Nanobody mutations against RNase P component 2

The target is RNase P component 2 from unclassified Candidatus Hadarchaeia, possibly a single domain of it. RNase P is the enzyme that trims the 5′ ends of precursor tRNAs.

Target sequence: MRRKRRYIAFEFMGEASKREISWAINHVLHARKMEVDKTMLKLVLYDTDSRRGLLRCGHKQVNEVKAAMLSIKKIGGKEASFVILGVSGTVKAAKRKFLAPA

Starting nanobody: EVQLQESGGGLVQAGGSLRLSCAASGRTSDGFDIGWFRQAPGKEREFVAEINWSGRLTYYADSVKGRFTISRDNAKNTVYLQMNSLKPEDTAVYYCAARSDIFGPYDYWGQGTQVTVSS

In silico complex, binder last:
């Protein structure tokens, strides 16, 4: 069957831009030598006000990607952490369930 | 498109230092991550170090941590690899490479510069 997508909703605590968050995730996946299909990876959304976003990945790799995100404790020498809010099969569902205001 | 040109390679004794340069031309590189890779004879190309577009974030292979420093000067479109405490196992052709998509492949490669570390 063709590759299926999943969207990991998260909240980020720390000082980093959307692109810097993506950079950190990519490097921790590389360092862990994860067999993650990086063509499926995309930081689809990141709202700097709410500090919440959506990371797309392949459906078989969700747990490994979540573990990688949770392992990040610093970005650029500054404290960082992720909180996983949930996982969805679509952007629309992820926004409704996890990214709606308060 | 971007073109990359490495320089600064040469022969050095173990314990010595070299600084490699990667000059970018054609287009500004301020939207590109730049990495250094190396390939010793008979071995696969391996990652050495990487620096993001702003120069704020760096990443190093374990084998070079504490000895190599990557930096960039975006005004000159140039990335540097300062190599200290060189060892014979650092002998390789060193390549710089660029990518624009953080999760994508390195799309642009230089031709390489030889570094030889004698014991």
């Amino acid at each position: 069957m063709r590759r299926k997508r999943r969207y990991i909703a998260f909240e980020f605590m720390g000082e980093a831009s959307k692109r810097e968050i993506s950079w950190a995730i990519n490097h921790v996946l590389h360092a862990r030598k994860m067999e993650v299909d990086k063509t499926m990876l995309k930081l689809v959304l990141y709202d700097t006000d709410s500090r919440r976003g959506l990371l797309r990945c392949g459906h078989k790799q969700v747990n490994e990607v979540k573990a990688a995100m949770l392992s990040i404790k610093k970005i650029g020498g500054k404290e960082a952490s992720f909180v996983i809010l949930g996982v969805s099969g679509t952007v629309k569902a992820a926004k409704r369930k996890f990214l709606a205001p308060a | 498109e971007v073109q990359l040109q490495e320089s600064g390679g040469g022969l050095v004794q173990a314990g010595g230092s070299l600084r490699l340069s990667c000059a970018a031309s054609g287009r500004t590189s301020d939207g590109f991550d730049i990495g250094w890779f190396r390939q010793a004879p008979g071995k696969e190309r391996e990652f050495v170090a990487e620096i993001n577009w702003s120069g704020r974030l760096t990443y190093y292979a374990d084998s070079v941590k504490g000895r190599f420093t990557i930096s960039r000067d975006n005004a000159k479109n140039t990335v540097y690899l300062q190599m200290n405490s060189l060892k014979p196992e650092d002998t390789a052709v060193y390549y710089c490479a660029a990518r624009s998509d953080i999760f994508g492949p390195y799309d642009y490669w230089g031709q390489g510069t030889q570094v030889t570390v004698s014991s």

Numbering is sequential along each chain. The target site centres on a helix carrying R19, E20, S22, W23, N26 and H27, bordered by loops and strands. All structures and binding verdicts here come from computation, not measurement. Each variant is a mutation of the nanobody, made on the best design so far and compared with it.

1. Problem: Would ordering Y59Q give me a better predicted binder than I have now? Solution: No, a worse one. Y59 in CDR2 lies against target W23, H27, H30 and A31, and with glutamine the complex cannot be modelled confidently. The starting design may depend on that broad aromatic contact.

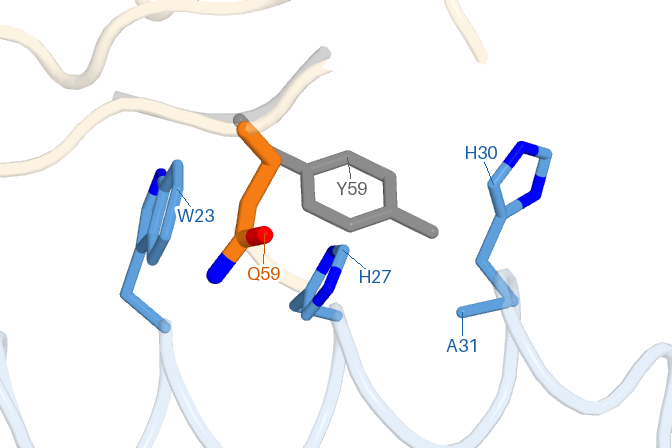
Y59Q beside target W23, H27, H30 and A31, with the old side chain gray, the new one orange and target residues blue. Throughout, dashed lines are the polar contacts of just the one model drawn; the text follows the consensus of the predictions, so the two can differ.

2. Problem: I only have budget for predicted improvements. Does L57P qualify? Solution: It doesn't; predicted binding drops sharply. L57 in CDR2 nestles against target E20, W23 and I75, whereas the variant has no reliable placement. Proline probably covers less of this surface and constrains the backbone.

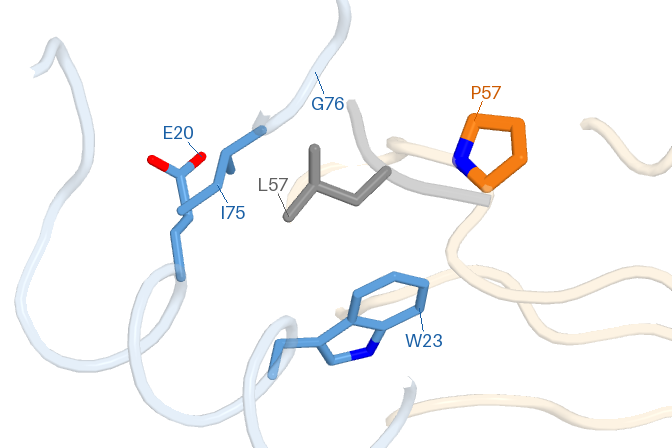
L57P laid onto the earlier design's pose, near target E20, W23 and I75.

3. Problem: Can L57F be regarded as beneficial for engaging the target? Solution: No, it is predicted to be highly detrimental. No dependable binding mode emerges. Phenylalanine is hydrophobic like leucine, but its rigid ring may not fit beside target W23 and I75.

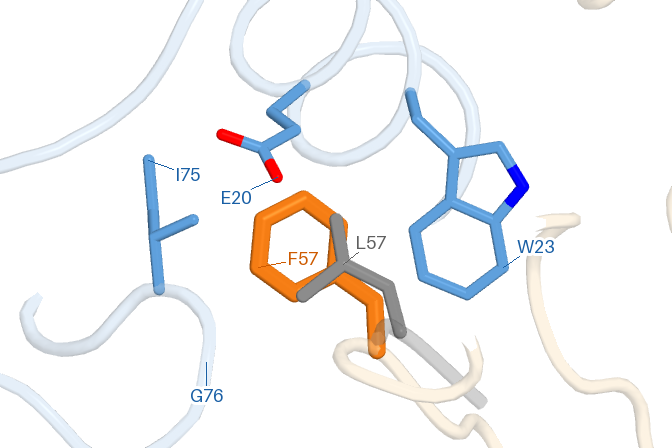
L57F with target E20, W23, I75 and G76.

4. Problem: If L57D were made, would predicted binding suffer? Solution: Yes, severely. The modelled arrangement is again uncertain. Aspartate would replace leucine's nonpolar contacts with a negative charge near target E20, a likely mismatch.

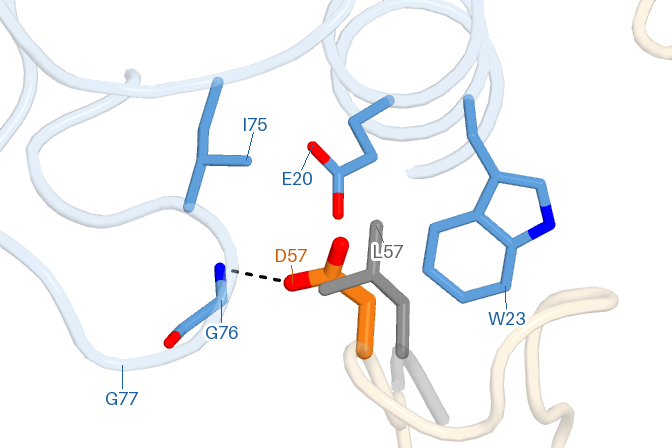
L57D among target E20, W23, I75 and G76.

5. Problem: Does Y59K leave predicted binding intact? Solution: No, it badly impairs it. Tyrosine's contacts around target W23 and H27 give way to an unsettled model. A flexible, charged lysine may be a poor partner for these rings.

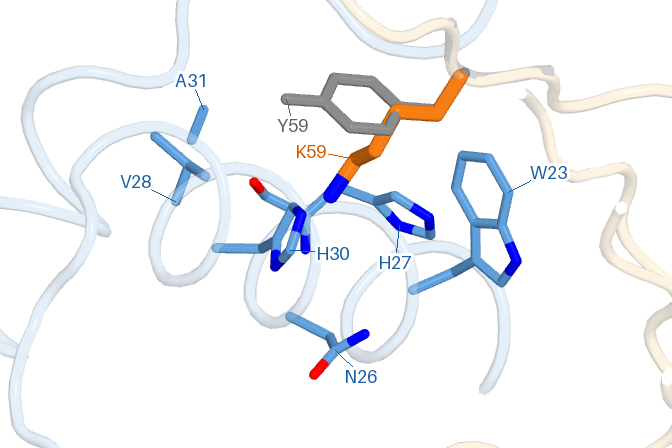
Y59K superposed on the earlier design's pose, near target W23, H27 and H30.

6. Problem: Would ordering F103E give me a better predicted binder? Solution: No, a far worse one. F103 in CDR3 rests on target S22, N26, L41 and K42, and the glutamate variant cannot be placed with confidence. The nearby lysine apparently cannot compensate for losing the hydrophobic ring.

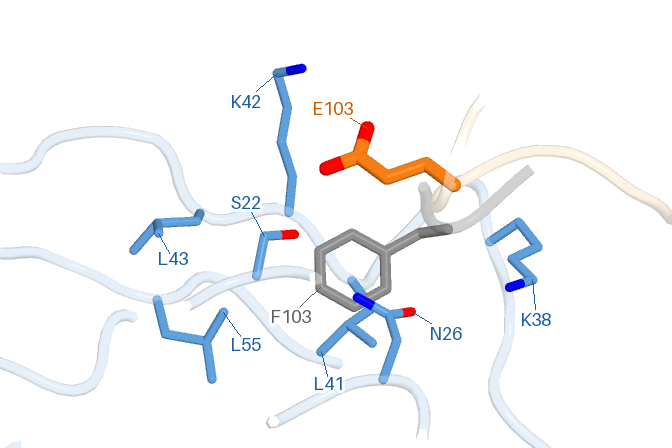
F103E facing target S22, N26, L41 and K42.

7. Problem: On a budget for improvements only, does S54E qualify? Solution: It qualifies; predicted binding goes up. Neither serine nor glutamate at this CDR2 position touches the target consistently. Binder R56 and I102 even lose their packing against target E20 and R19, respectively, so the contacts do not explain the gain. S54E is carried forward.

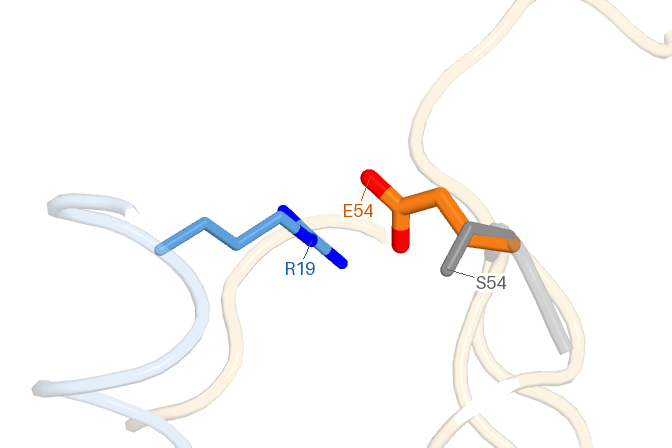
S54E with target R19.

8. Problem: Can I102V be regarded as beneficial? Solution: Yes, it is predicted to be. In CDR3, valine keeps isoleucine's contacts with target S22, W23 and N26 and adds R19, while binder F103 now reaches target L55. Removing one carbon may let the loop sit more snugly. The best design so far becomes S54E/I102V.

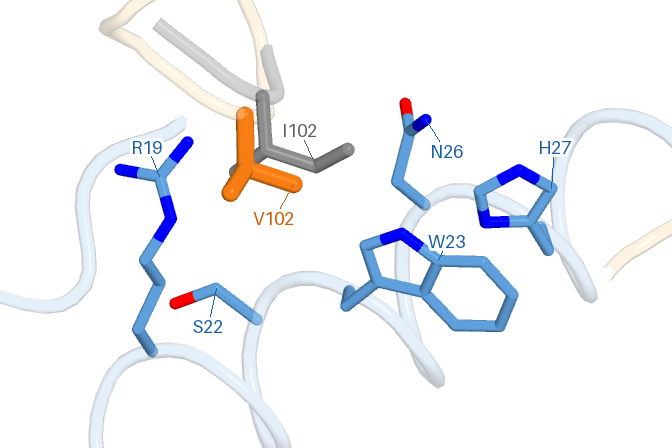
I102V against target R19, S22, W23 and N26.

9. Problem: If Y59Q were made on S54E/I102V, would predicted binding suffer? Solution: No, it would actually improve. Tyrosine here contacts only target W23 and H27. Glutamine gives up W23 but packs against H27 and hydrogen-bonds to it, as binder E50 loses its own bond to that histidine. Binder D33 gains packing on target W23, and binder V102 leaves target N26. The reversal from variant 1 suggests that glutamine needs a setting created by one or both intervening mutations. Y59Q is kept.

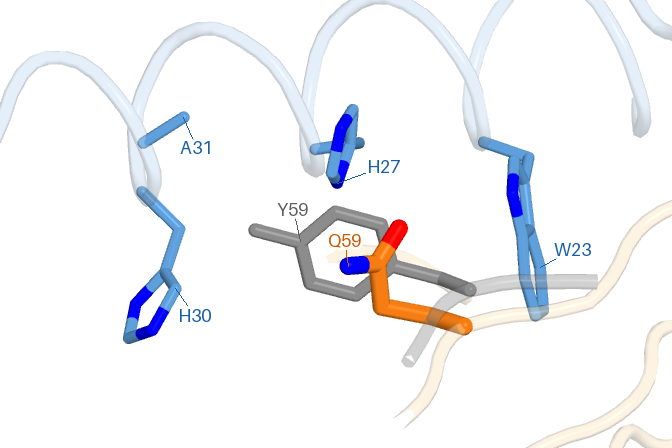
Y59Q in the S54E/I102V background, with target W23, H27, H30 and A31.

10. Problem: Does E54D leave predicted binding intact? Solution: No, it greatly impairs it. In the best design so far, E54 hydrogen-bonds to target S17 and packs against target E20 despite their like charges. Aspartate loses both contacts yet stays near E20's charge, probably because it is too short to reach S17. Binder N52 also loses its hydrogen bond to target E20, and some new packing elsewhere does not make up the difference.

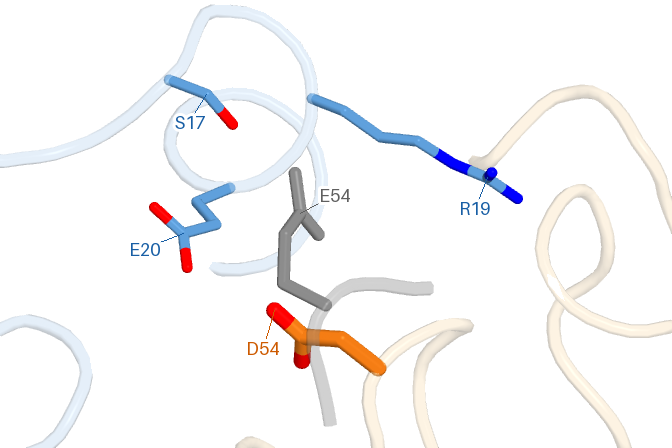
E54D near target S17, R19 and E20.

11. Problem: Would ordering R56D give me a better predicted binder? Solution: No, a much worse one. R56 in CDR2, though close to positive target K78, forms a salt bridge with target E20 and a hydrogen bond to the backbone of target E15. Aspartate can supply neither and likely repels E20, and no trustworthy complex is modelled.

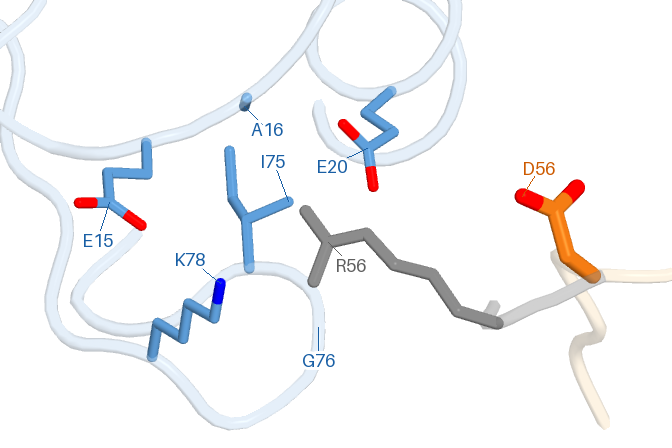
R56D with target E15, E20 and K78.

12. Problem: If I can only afford improvements, does F103L qualify? Solution: It doesn't; predicted binding falls steeply. Leucine retains target S22, I25, N26 and L41 but trades L55 for K42 and L43. Binder D101 gains a salt bridge to target K42, while binder N52, R56 and L57 each lose a contact. The ring's shape may help seat the whole nanobody, CDR2 included.

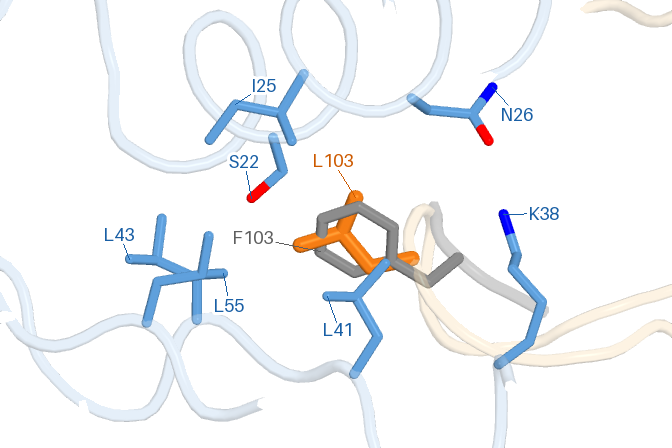
F103L among target I25, L41, L43 and L55.

13. Problem: Can F32R be regarded as beneficial? Solution: No, it is predicted to be detrimental. Both side chains at this CDR1 position only graze target R19, and binder V102 regains target N26. These contacts leave the loss unexplained, though phenylalanine may support the nanobody's own loops.

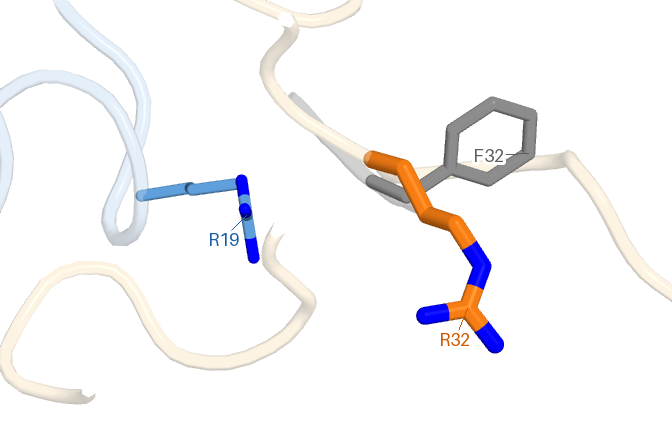
F32R beside target R19.

14. Problem: If D33W were made, would predicted binding suffer? Solution: Yes, heavily. D33 in CDR1 forms a salt bridge with target R19 and lies against target W23. Tryptophan removes the charge and probably crowds this space, and the variant's placement is unreliable.

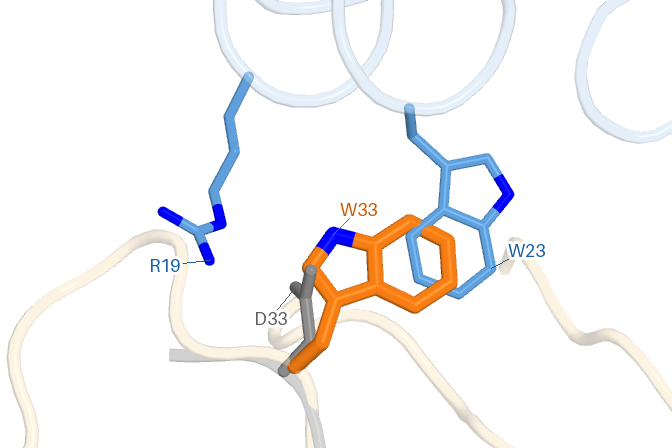
D33W overlaid on the earlier design's pose, with target R19 and W23.

15. Problem: Does F32L leave predicted binding intact? Solution: No, it seriously impairs it. Leucine, like phenylalanine, merely brushes target R19. Binder V102 regains target N26, but the hydrogen bond from binder N52 to target E20 disappears. An indirect effect on loop shape is again plausible.

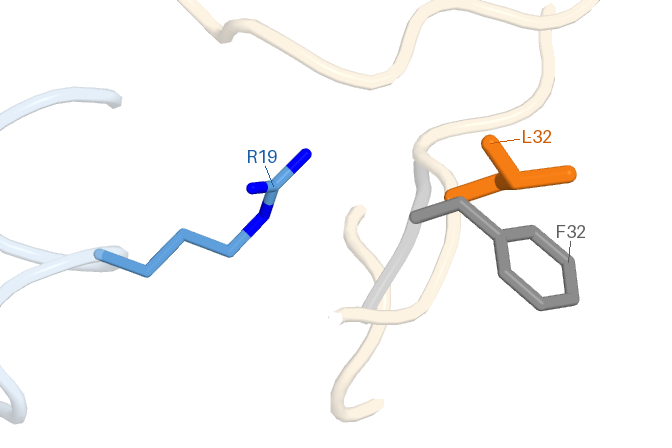
F32L next to target R19.

16. Problem: Would ordering R56E give me a better predicted binder? Solution: No, a far weaker one. Arginine's bonds to target E15 and E20 are replaced by a negative charge close to E20, and binder N52 loses its bond to that residue too. Since aspartate also fares poorly, the trouble seems to be charge more than length.

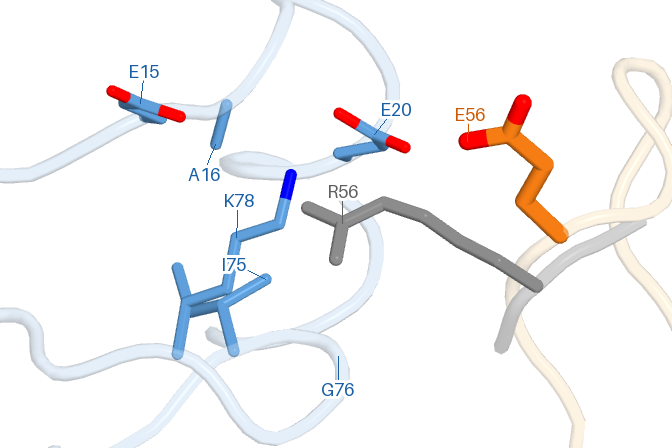
R56E near target E15, E20 and K78.

17. Problem: With budget only for improvements, does E54Q qualify? Solution: It doesn't; predicted binding goes down markedly. Glutamine removes the like charge near target E20, but it scarcely contacts that residue and loses the hydrogen bond to target S17. Binder N52 also lets go of target E20. Together with E54D, this suggests that both reach and charge matter here.

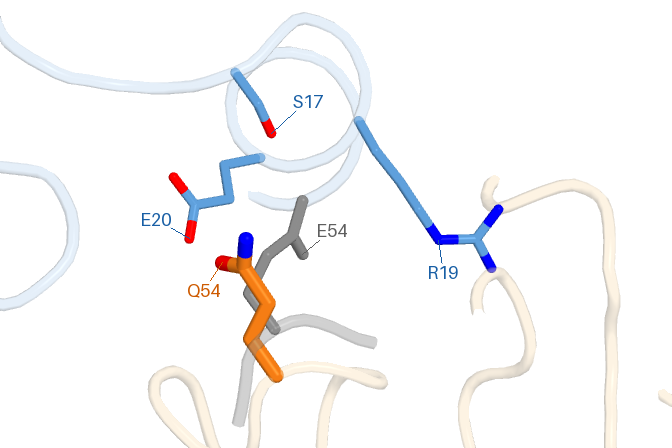
E54Q with target S17, R19 and E20.

The best design overall is S54E/Y59Q/I102V, which has a confidently modelled interface and is predicted to bind far better than the start.

Final sequence: EVQLQESGGGLVQAGGSLRLSCAASGRTSDGFDIGWFRQAPGKEREFVAEINWEGRLTQYADSVKGRFTISRDNAKNTVYLQMNSLKPEDTAVYYCAARSDVFGPYDYWGQGTQVTVSS

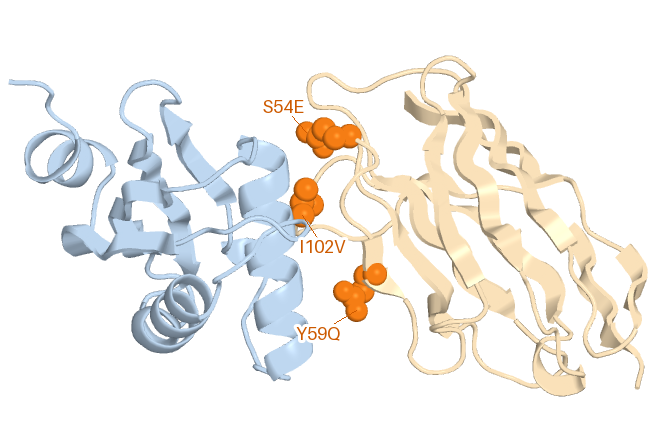
The whole final complex, with the target pale blue, the binder pale orange and side chains that differ from the start as orange spheres.

The predictions favor a binder that complements the charges on the target helix and packs closely around them. Binder D33 supplies a small acid for target R19, and binder R56 a long positive side chain for target E20. Binder E54 reaches target S17, while binder N52 hydrogen-bonds to target E20, a bond absent from several much weaker variants.

For packing, they favor leucine at binder 57 against target W23 and I75, compact valine at binder 102 on the helix, and phenylalanine at binder 103 against target I25, L41 and L55. Glutamine at binder 59 suits target H27, but is favored only in the S54E/I102V background. Binder F32 is worth keeping despite its minimal contact.

The predicted changes to avoid in the binder are acids at 56, 57 or 103, proline or phenylalanine at 57, tryptophan at 33, lysine at 59, and even the conservative-looking E54D, E54Q and F103L.